# Side-chain substitutions in a minibinder against a DUF5069 domain-containing protein

Target, a DUF5069 domain-containing protein: MIPFDSATTESSVFGPPDEGPNSKHIMSSINAPDLNTGFPRSPRETIGGYVVAARTLDKCRAEIAGTAGEYHYDCPLDQMFLEFVGISSSDFKEFVATGADDEAVAKWLSENGKQHSKEEIVLWNNDLRYKRISEMPTNLQVFLEDYIAEFIPKDKVVYHWFDVYDYEEGRL

Starting minibinder: MDERDAEEFKRLLRIIEQTDDADEAFEIFLYLFRHRKEYGISRKELSKMAKKLYEKFPESDNPNLEPVDFFQR

Predicted complex (target, then binder):
Amino acid sequence: MIPFDSATTESSVFGPPDEGPNSKHIMSSINAPDLNTGFPRSPRETIGGYVVAARTLDKCRAEIAGTAGEYHYDCPLDQMFLEFVGISSSDFKEFVATGADDEAVAKWLSENGKQHSKEEIVLWNNDLRYKRISEMPTNLQVFLEDYIAEFIPKDKVVYHWFDVYDYEEGRL
Amino acid sequence: MDERDAEEFKRLLRIIEQTDDADEAFEIFLYLFRHRKEYGISRKELSKMAKKLYEKFPESDNPNLEPVDFFQR
């Protein structure tokens, strides 16, 4: 169901901050961004050496705190990171809910994630951060012509997938 | 938006909600995005639609990005 009635949409999409038993206690210890008024970090920014991870962490913290706004923890981009490191979205969220800072998250990923060589991580990072729009399937390129025209200032030249996020969110 | 546009919008939303056909649902989503000004659809509303479509039609068998993924940022 995709309702456009504001009452249903407002109450269901941005629902209560508690995500389960004891979430109120856990959320009080989390330093989360307010994504109703700000942005998560760039998908280019790393934690533990992985692109996307800083962005996923910001969105995870915001989801726990009830300040995710229009952002969606466990979206397809987040899943690319979580699948690469071999960590379920629920396990990642559970660890983040302990109030771990960025350094602790990086350590936890190295201890609990898939053991990738440095080369494997670099190649995975480059497959994402240097992915050009011209390398995408044609239907997606056509769609992005309309998306970019609508949401990104006309004076910007968009070449890479991650440029879309960074321009739309005002980092570039 | 006039009454015909409002009725058409409601009709399209009902189809998205009820259809088992992912291709149909995503094509209607793209149509609504392209005509968002005519229907008065906000960025926020598009994001909510995209989230529900993703939950209804998960991409487990499709390794490629889809247009809806750009609304789930």

All structures and outcomes here are computed predictions, not measurements, and real binding may differ.

## Lysine 10 to arginine

The first trial changes binder lysine 10, in helix 1, to arginine. The lysine has no lasting contact with the target. The prediction is essentially unchanged, and the starting design remains the best so far. Arginine keeps the positive charge and likewise finds no partner on the target.

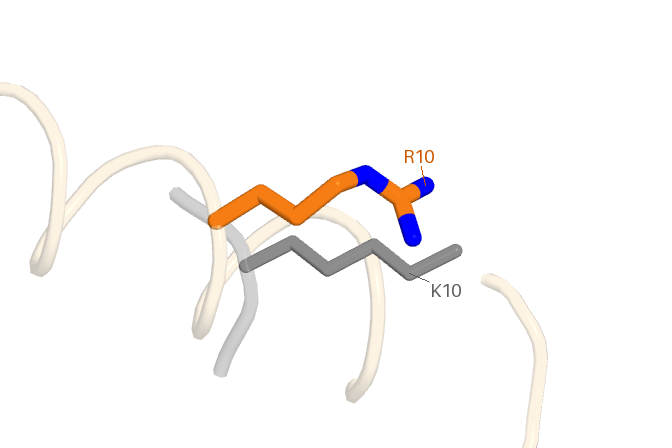
Lysine 10 to arginine, with the old side chain gray and the new one orange; target residues, blue in the close-ups, are too distant to appear here. In every panel, a dashed line is a polar contact in that particular model; the discussion ignores those that don't recur across predictions.

## Arginine 73 to isoleucine

The binder's terminal arginine 73 becomes isoleucine. On the target, the arginine forms salt bridges with Glu70 and Glu168, rests against Tyr71 and Tyr165, and makes a backbone hydrogen bond with Lys59.

The modelled interface deteriorates sharply, and the substitution is dropped. The variant has no reliable bound position. A short, uncharged side chain cannot pair with the glutamates, which probably removes an anchor.

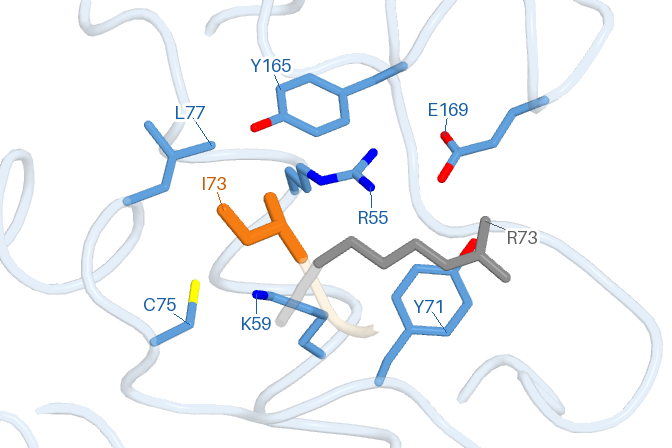
Arginine 73 to isoleucine, among target Arg55, Lys59, Tyr71, Tyr165 and Glu169.

## Methionine 1 to proline

Proline replaces methionine 1, at the binder's opposite end, which does not engage the target. The variant comes out about level and is not kept. Proline makes no steady contact either, so stiffening this end appears immaterial.

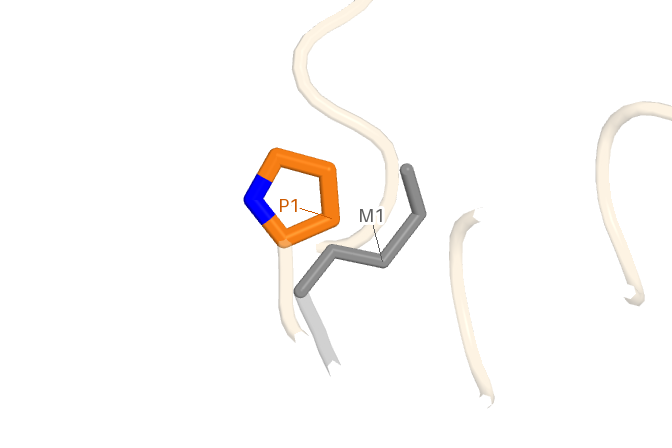
Methionine 1 to proline, with no target residue near enough to draw.

## Lysine 52 to tyrosine

Binder lysine 52, in helix 3 and without a stable partner on the target, becomes tyrosine. There is no clear predicted change, and lysine stays. The aromatic ring finds nothing to settle against. Binder Leu65 loses contact with target Leu140, at no evident cost.

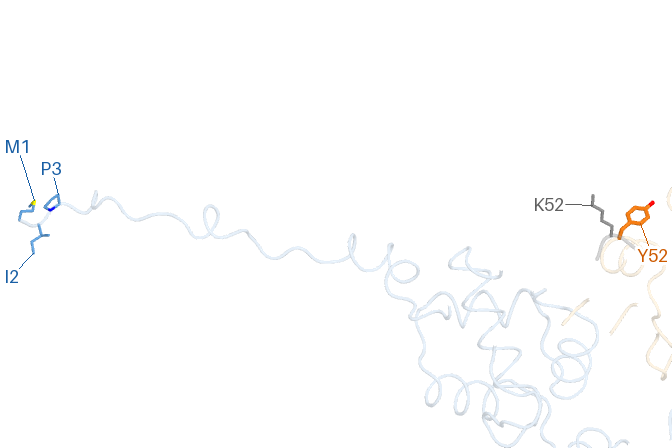
Lysine 52 to tyrosine, near target Met1, Ile2 and Pro3.

## Lysine 48 to arginine

Arginine replaces binder lysine 48, another helix 3 residue with no persistent target contact. The two designs tie in the prediction, so the earlier one stands. Despite its greater capacity for hydrogen bonding, arginine also remains unengaged.

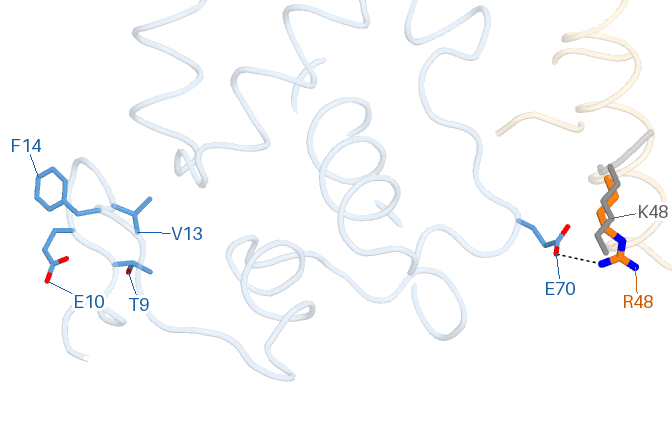
Lysine 48 to arginine, near target Thr9, Glu10, Val13, Phe14 and Glu70.

## Glutamate 17 to lysine

This trial reverses a charge in binder helix 1, turning glutamate 17 into lysine. The glutamate has no regular contact with the target. Predicted binding hardly moves, and the substitution is set aside. Neither side chain holds on to the target, which probably explains why the sign of the charge matters so little.

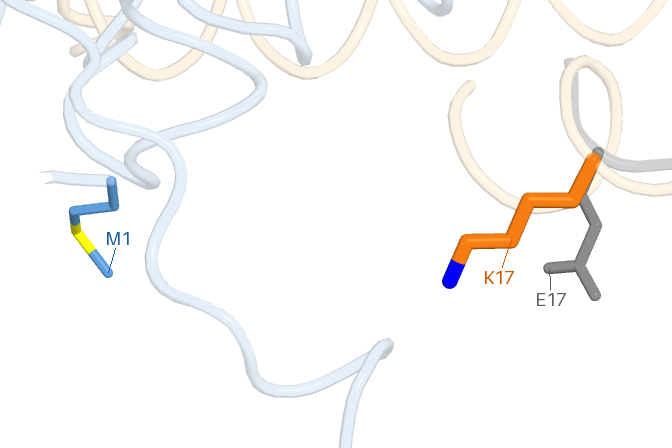
Glutamate 17 to lysine, near target Met1.

## Arginine 43 to isoleucine

Binder arginine 43, in helix 3, becomes isoleucine. The arginine hydrogen-bonds to target Tyr147, lies against Phe151 and forms a salt bridge with Glu168.

The result is a large predicted loss, and arginine is retained. The variant cannot be placed on the target with confidence. Isoleucine could offer nonpolar surface to an aromatic ring, but its side chain can supply neither the hydrogen bond nor the charge, and these are the likely requirements.

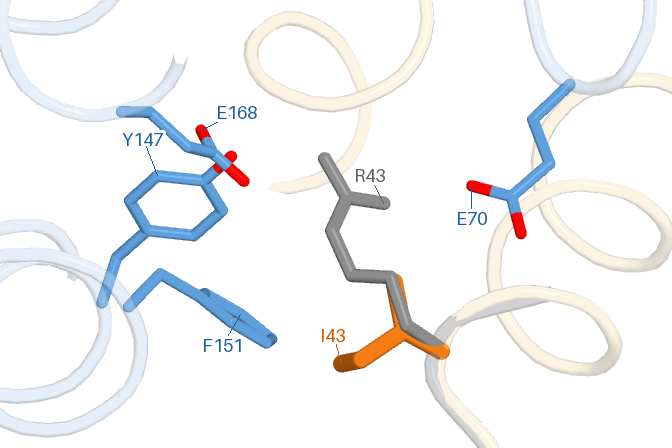
Arginine 43 to isoleucine, with the variant laid onto the earlier design's pose beside target Glu70, Tyr147, Phe151 and Glu168.

## Proline 67 to leucine

Leucine replaces proline 67, which sits early in binder helix 4 against target Leu140 and Phe143. The variant comes out behind in the prediction and is discarded.

Leucine touches the same residues, and binder Gln72 gains contact with target Cys75, but binder Leu65 leaves target Met80, Leu140 and Trp161. Proline's ring restricts the backbone, so it may help position the neighbouring residues.

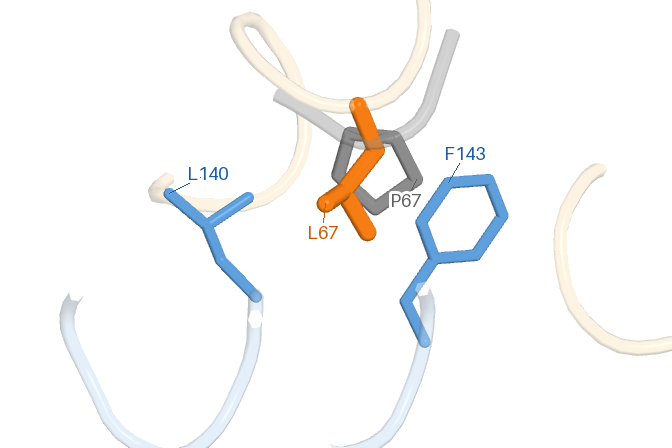
Proline 67 to leucine, against target Leu140 and Phe143.

## Lysine 48 to asparagine

Binder lysine 48, which has no steady hold on the target, is changed to the shorter, neutral asparagine. This brings a predicted gain, and the variant becomes the best design so far.

Asparagine only grazes target His72. Elsewhere, binder Arg36 takes up contact with target Phe151 as binder Phe71 gives it up, and binder Gln72 reaches target Cys75. A compact amide may suit the histidine's surroundings better than the long cations lysine and arginine, though such light contact does not fully explain the gain.

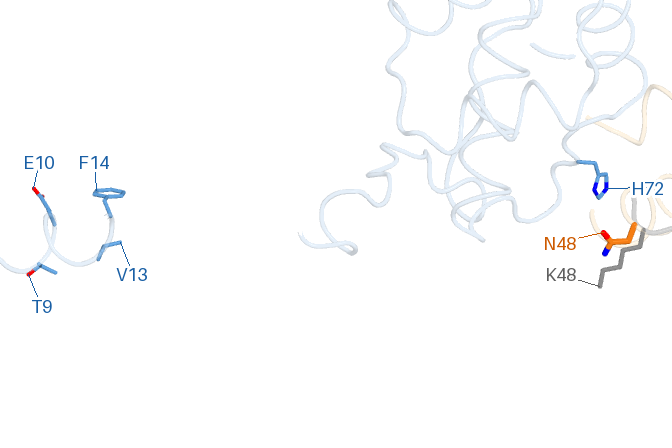
Lysine 48 to asparagine, near target Thr9, Glu10, Val13, Phe14 and His72.

## Arginine 73 to lysine

With Asn48 in place, binder arginine 73 becomes lysine, keeping a positive charge where the arginine pairs with target Glu70 and Glu168. The substitution is predicted to impair binding and is not adopted.

Lysine preserves the Glu168 salt bridge and the packing against both target tyrosines, and adds a backbone hydrogen bond with target Arg55. However, the Glu70 salt bridge disappears, and the recent shifts at target Phe151 and Cys75 are reversed. Arginine's broad guanidinium group probably spans the glutamates as a single amine cannot. This fits the milder loss with lysine than with isoleucine.

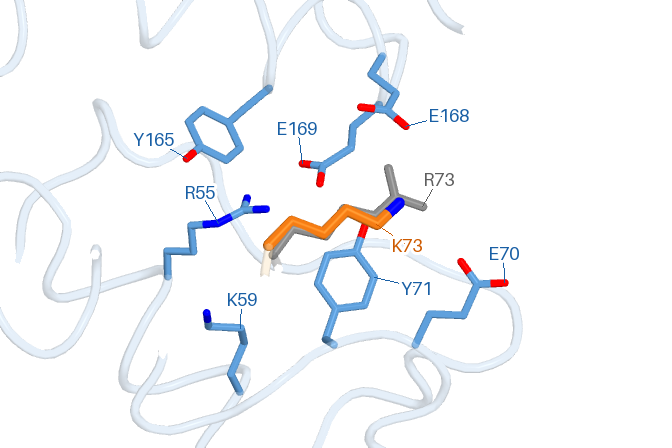
Arginine 73 to lysine, among target Lys59, Glu70, Tyr71, Tyr165 and Glu168.

## Proline 67 to valine

Binder proline 67, resting on target Leu140 and Phe143, is exchanged for the similarly sized valine. The modelled interface deteriorates, so proline stays.

Valine keeps both partners, and new contacts form with target Gly69, Pro137 and Asn139. In helix 2, however, binder Phe33 parts from target Asp146 and Glu150, and binder Arg34 loses its salt bridge with Asp146. Since a small replacement also falls short, proline's shape and rigidity seem more important than its size.

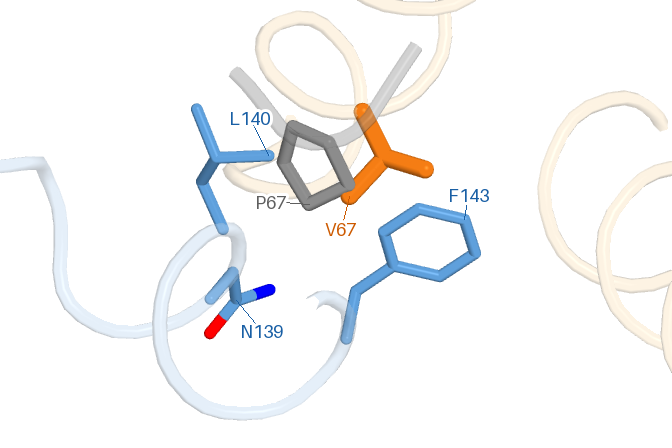
Proline 67 to valine, beside target Asn139, Leu140 and Phe143.

## Glutamine 72 to methionine

Methionine replaces glutamine 72 in binder helix 4, where the glutamine lies against target His72, Cys75 and Pro76. The variant comes out ahead in the prediction and is now the best design so far, carrying Asn48 and Met72.

Methionine has the same partners. Binder Arg73 adds packing against target Glu168, while binder Ser47 loses a backbone hydrogen bond with target His72. The cysteine and proline offer a largely nonpolar surface, which a flexible thioether probably covers at less cost than an amide that must shed its water.

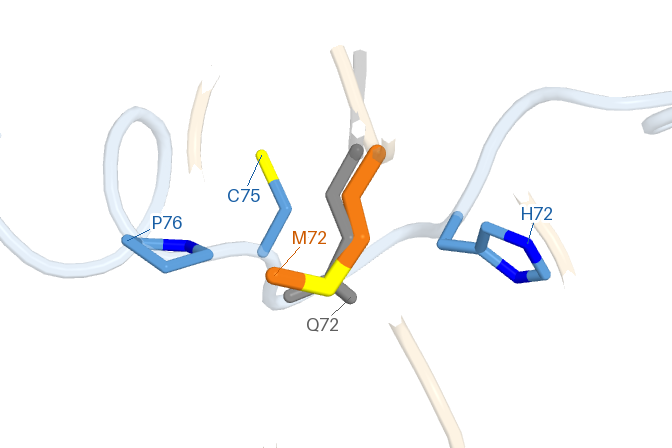
Glutamine 72 to methionine, against target His72, Cys75 and Pro76.

## Aspartate 69 to tyrosine

Binder aspartate 69, in helix 4 and touching target Pro76, becomes tyrosine. A predicted loss follows, and the substitution is left behind.

The ring gains no partner beyond Pro76. Binder Pro67 reaches target Asn139, but binder Phe70 loses its contact with target Leu140 and its backbone hydrogen bond with Tyr147. The bulky, rigid ring may be unsettling its neighbour.

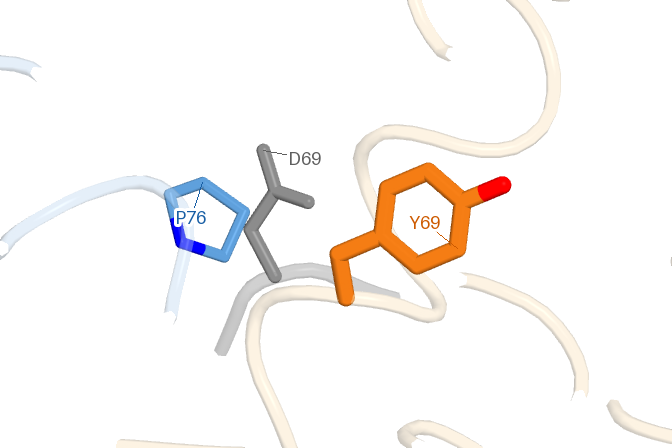
Aspartate 69 to tyrosine, beside target Pro76.

## Aspartate 69 to leucine

The same aspartate 69, next to target Pro76, is changed to leucine. The prediction shows neither clear gain nor loss, and aspartate is kept.

Leucine extends the packing to target Leu77 and Trp161 and makes a backbone hydrogen bond with Tyr165. The position seems to accept a medium-sized side chain more readily than tyrosine, but why the added contacts bring no benefit is unclear.

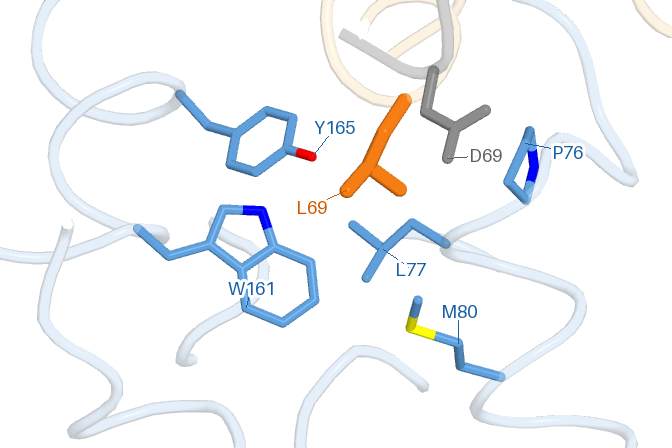
Aspartate 69 to leucine, among target Pro76, Leu77, Met80, Trp161 and Tyr165.

## Proline 67 to leucine, with Asn48 and Met72

Leucine again replaces binder proline 67 against target Leu140 and Phe143, this time in the updated design. It is predicted to weaken binding and is not carried forward.

Leucine keeps proline's partners, binder Asp69 gains hydrogen bonds with target Tyr165 and the Leu77 backbone, and binder Arg73 packs against target Glu70. Yet binder Phe70 slips off target Leu140. Each replacement of this proline disturbs contacts elsewhere, which supports a structural role for it.

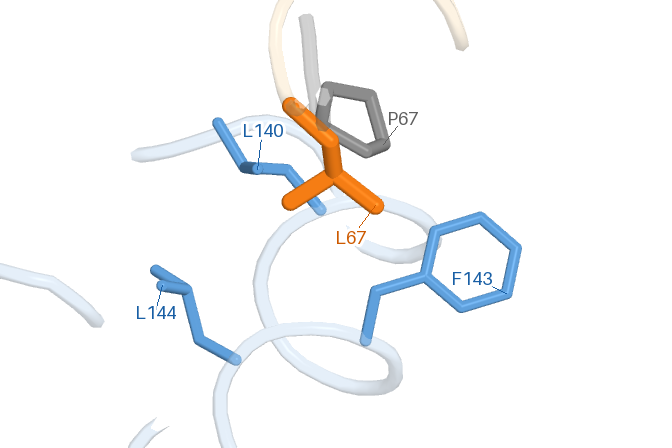
Proline 67 to leucine, beside target Leu140, Phe143 and Leu144.

## Phenylalanine 71 to tyrosine

Binder phenylalanine 71, in helix 4, becomes tyrosine, adding a hydroxyl to a ring that packs against target Phe143 and Tyr147. The variant falls far behind in the prediction, and phenylalanine remains.

The ring keeps both partners, and only the contact between binder Lys44 and target Glu70 is lost, so the contacts do not account for so large an effect. One possibility is that the hydroxyl is buried without room or a hydrogen-bonding partner.

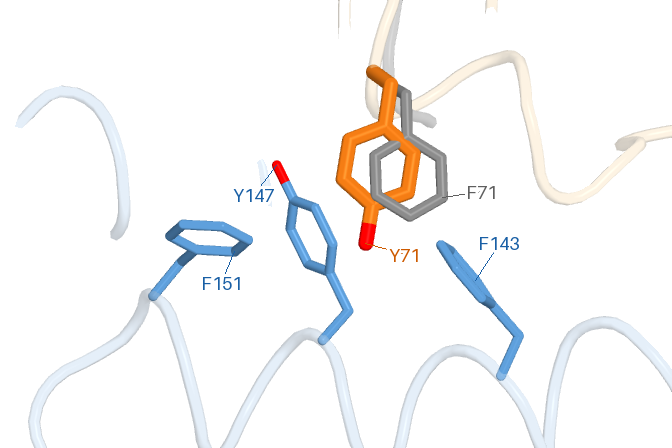
Phenylalanine 71 to tyrosine, beside target Phe143, Tyr147 and Phe151.

## What the predictions favor

The best design overall combines lysine 48 to asparagine with glutamine 72 to methionine. It comes out far ahead of the start in the prediction, with a confidently modelled interface in which binder Asn48 hydrogen-bonds to target His72.

Final minibinder: MDERDAEEFKRLLRIIEQTDDADEAFEIFLYLFRHRKEYGISRKELSNMAKKLYEKFPESDNPNLEPVDFFMR

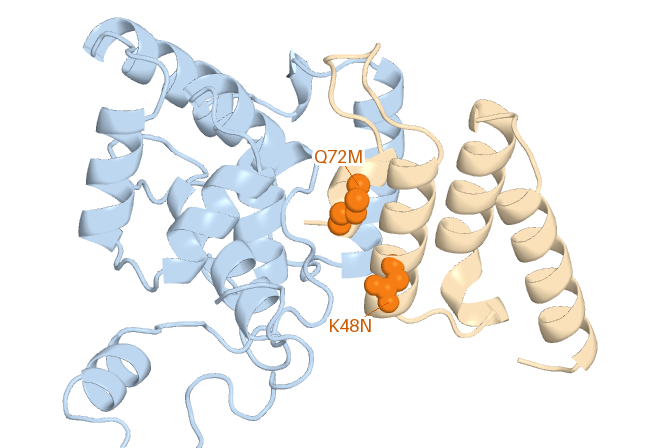
The final complex, with the target pale blue, the binder pale orange and the side chains that differ from the start as orange spheres.

The predictions favor a binder that covers the target's aromatic and aliphatic surface while pairing with its glutamates. Binder Phe70 lies among target Leu140, Phe143, Leu144, Tyr147, Trp161, Val164 and Tyr165, with Leu30, Phe33 and Leu65 extending the cover, although none of these binder positions was varied. Beside them, the preferred residues are phenylalanine at 71 and rigid proline at 67. Arginines at 43 and 73 appear to be the charged anchors, both engaging target Glu168 and the latter also Glu70. Around target His72, a small neutral amide suits binder position 48, and a flexible nonpolar side chain suits position 72.

The predictions argue against removing either anchoring arginine, even for lysine at 73, against leucine or valine at 67, and against tyrosine at 69 or 71. The substitutions tried at binder positions 1, 10, 17 and 52, which make no steady target contact, offer no predicted advantage.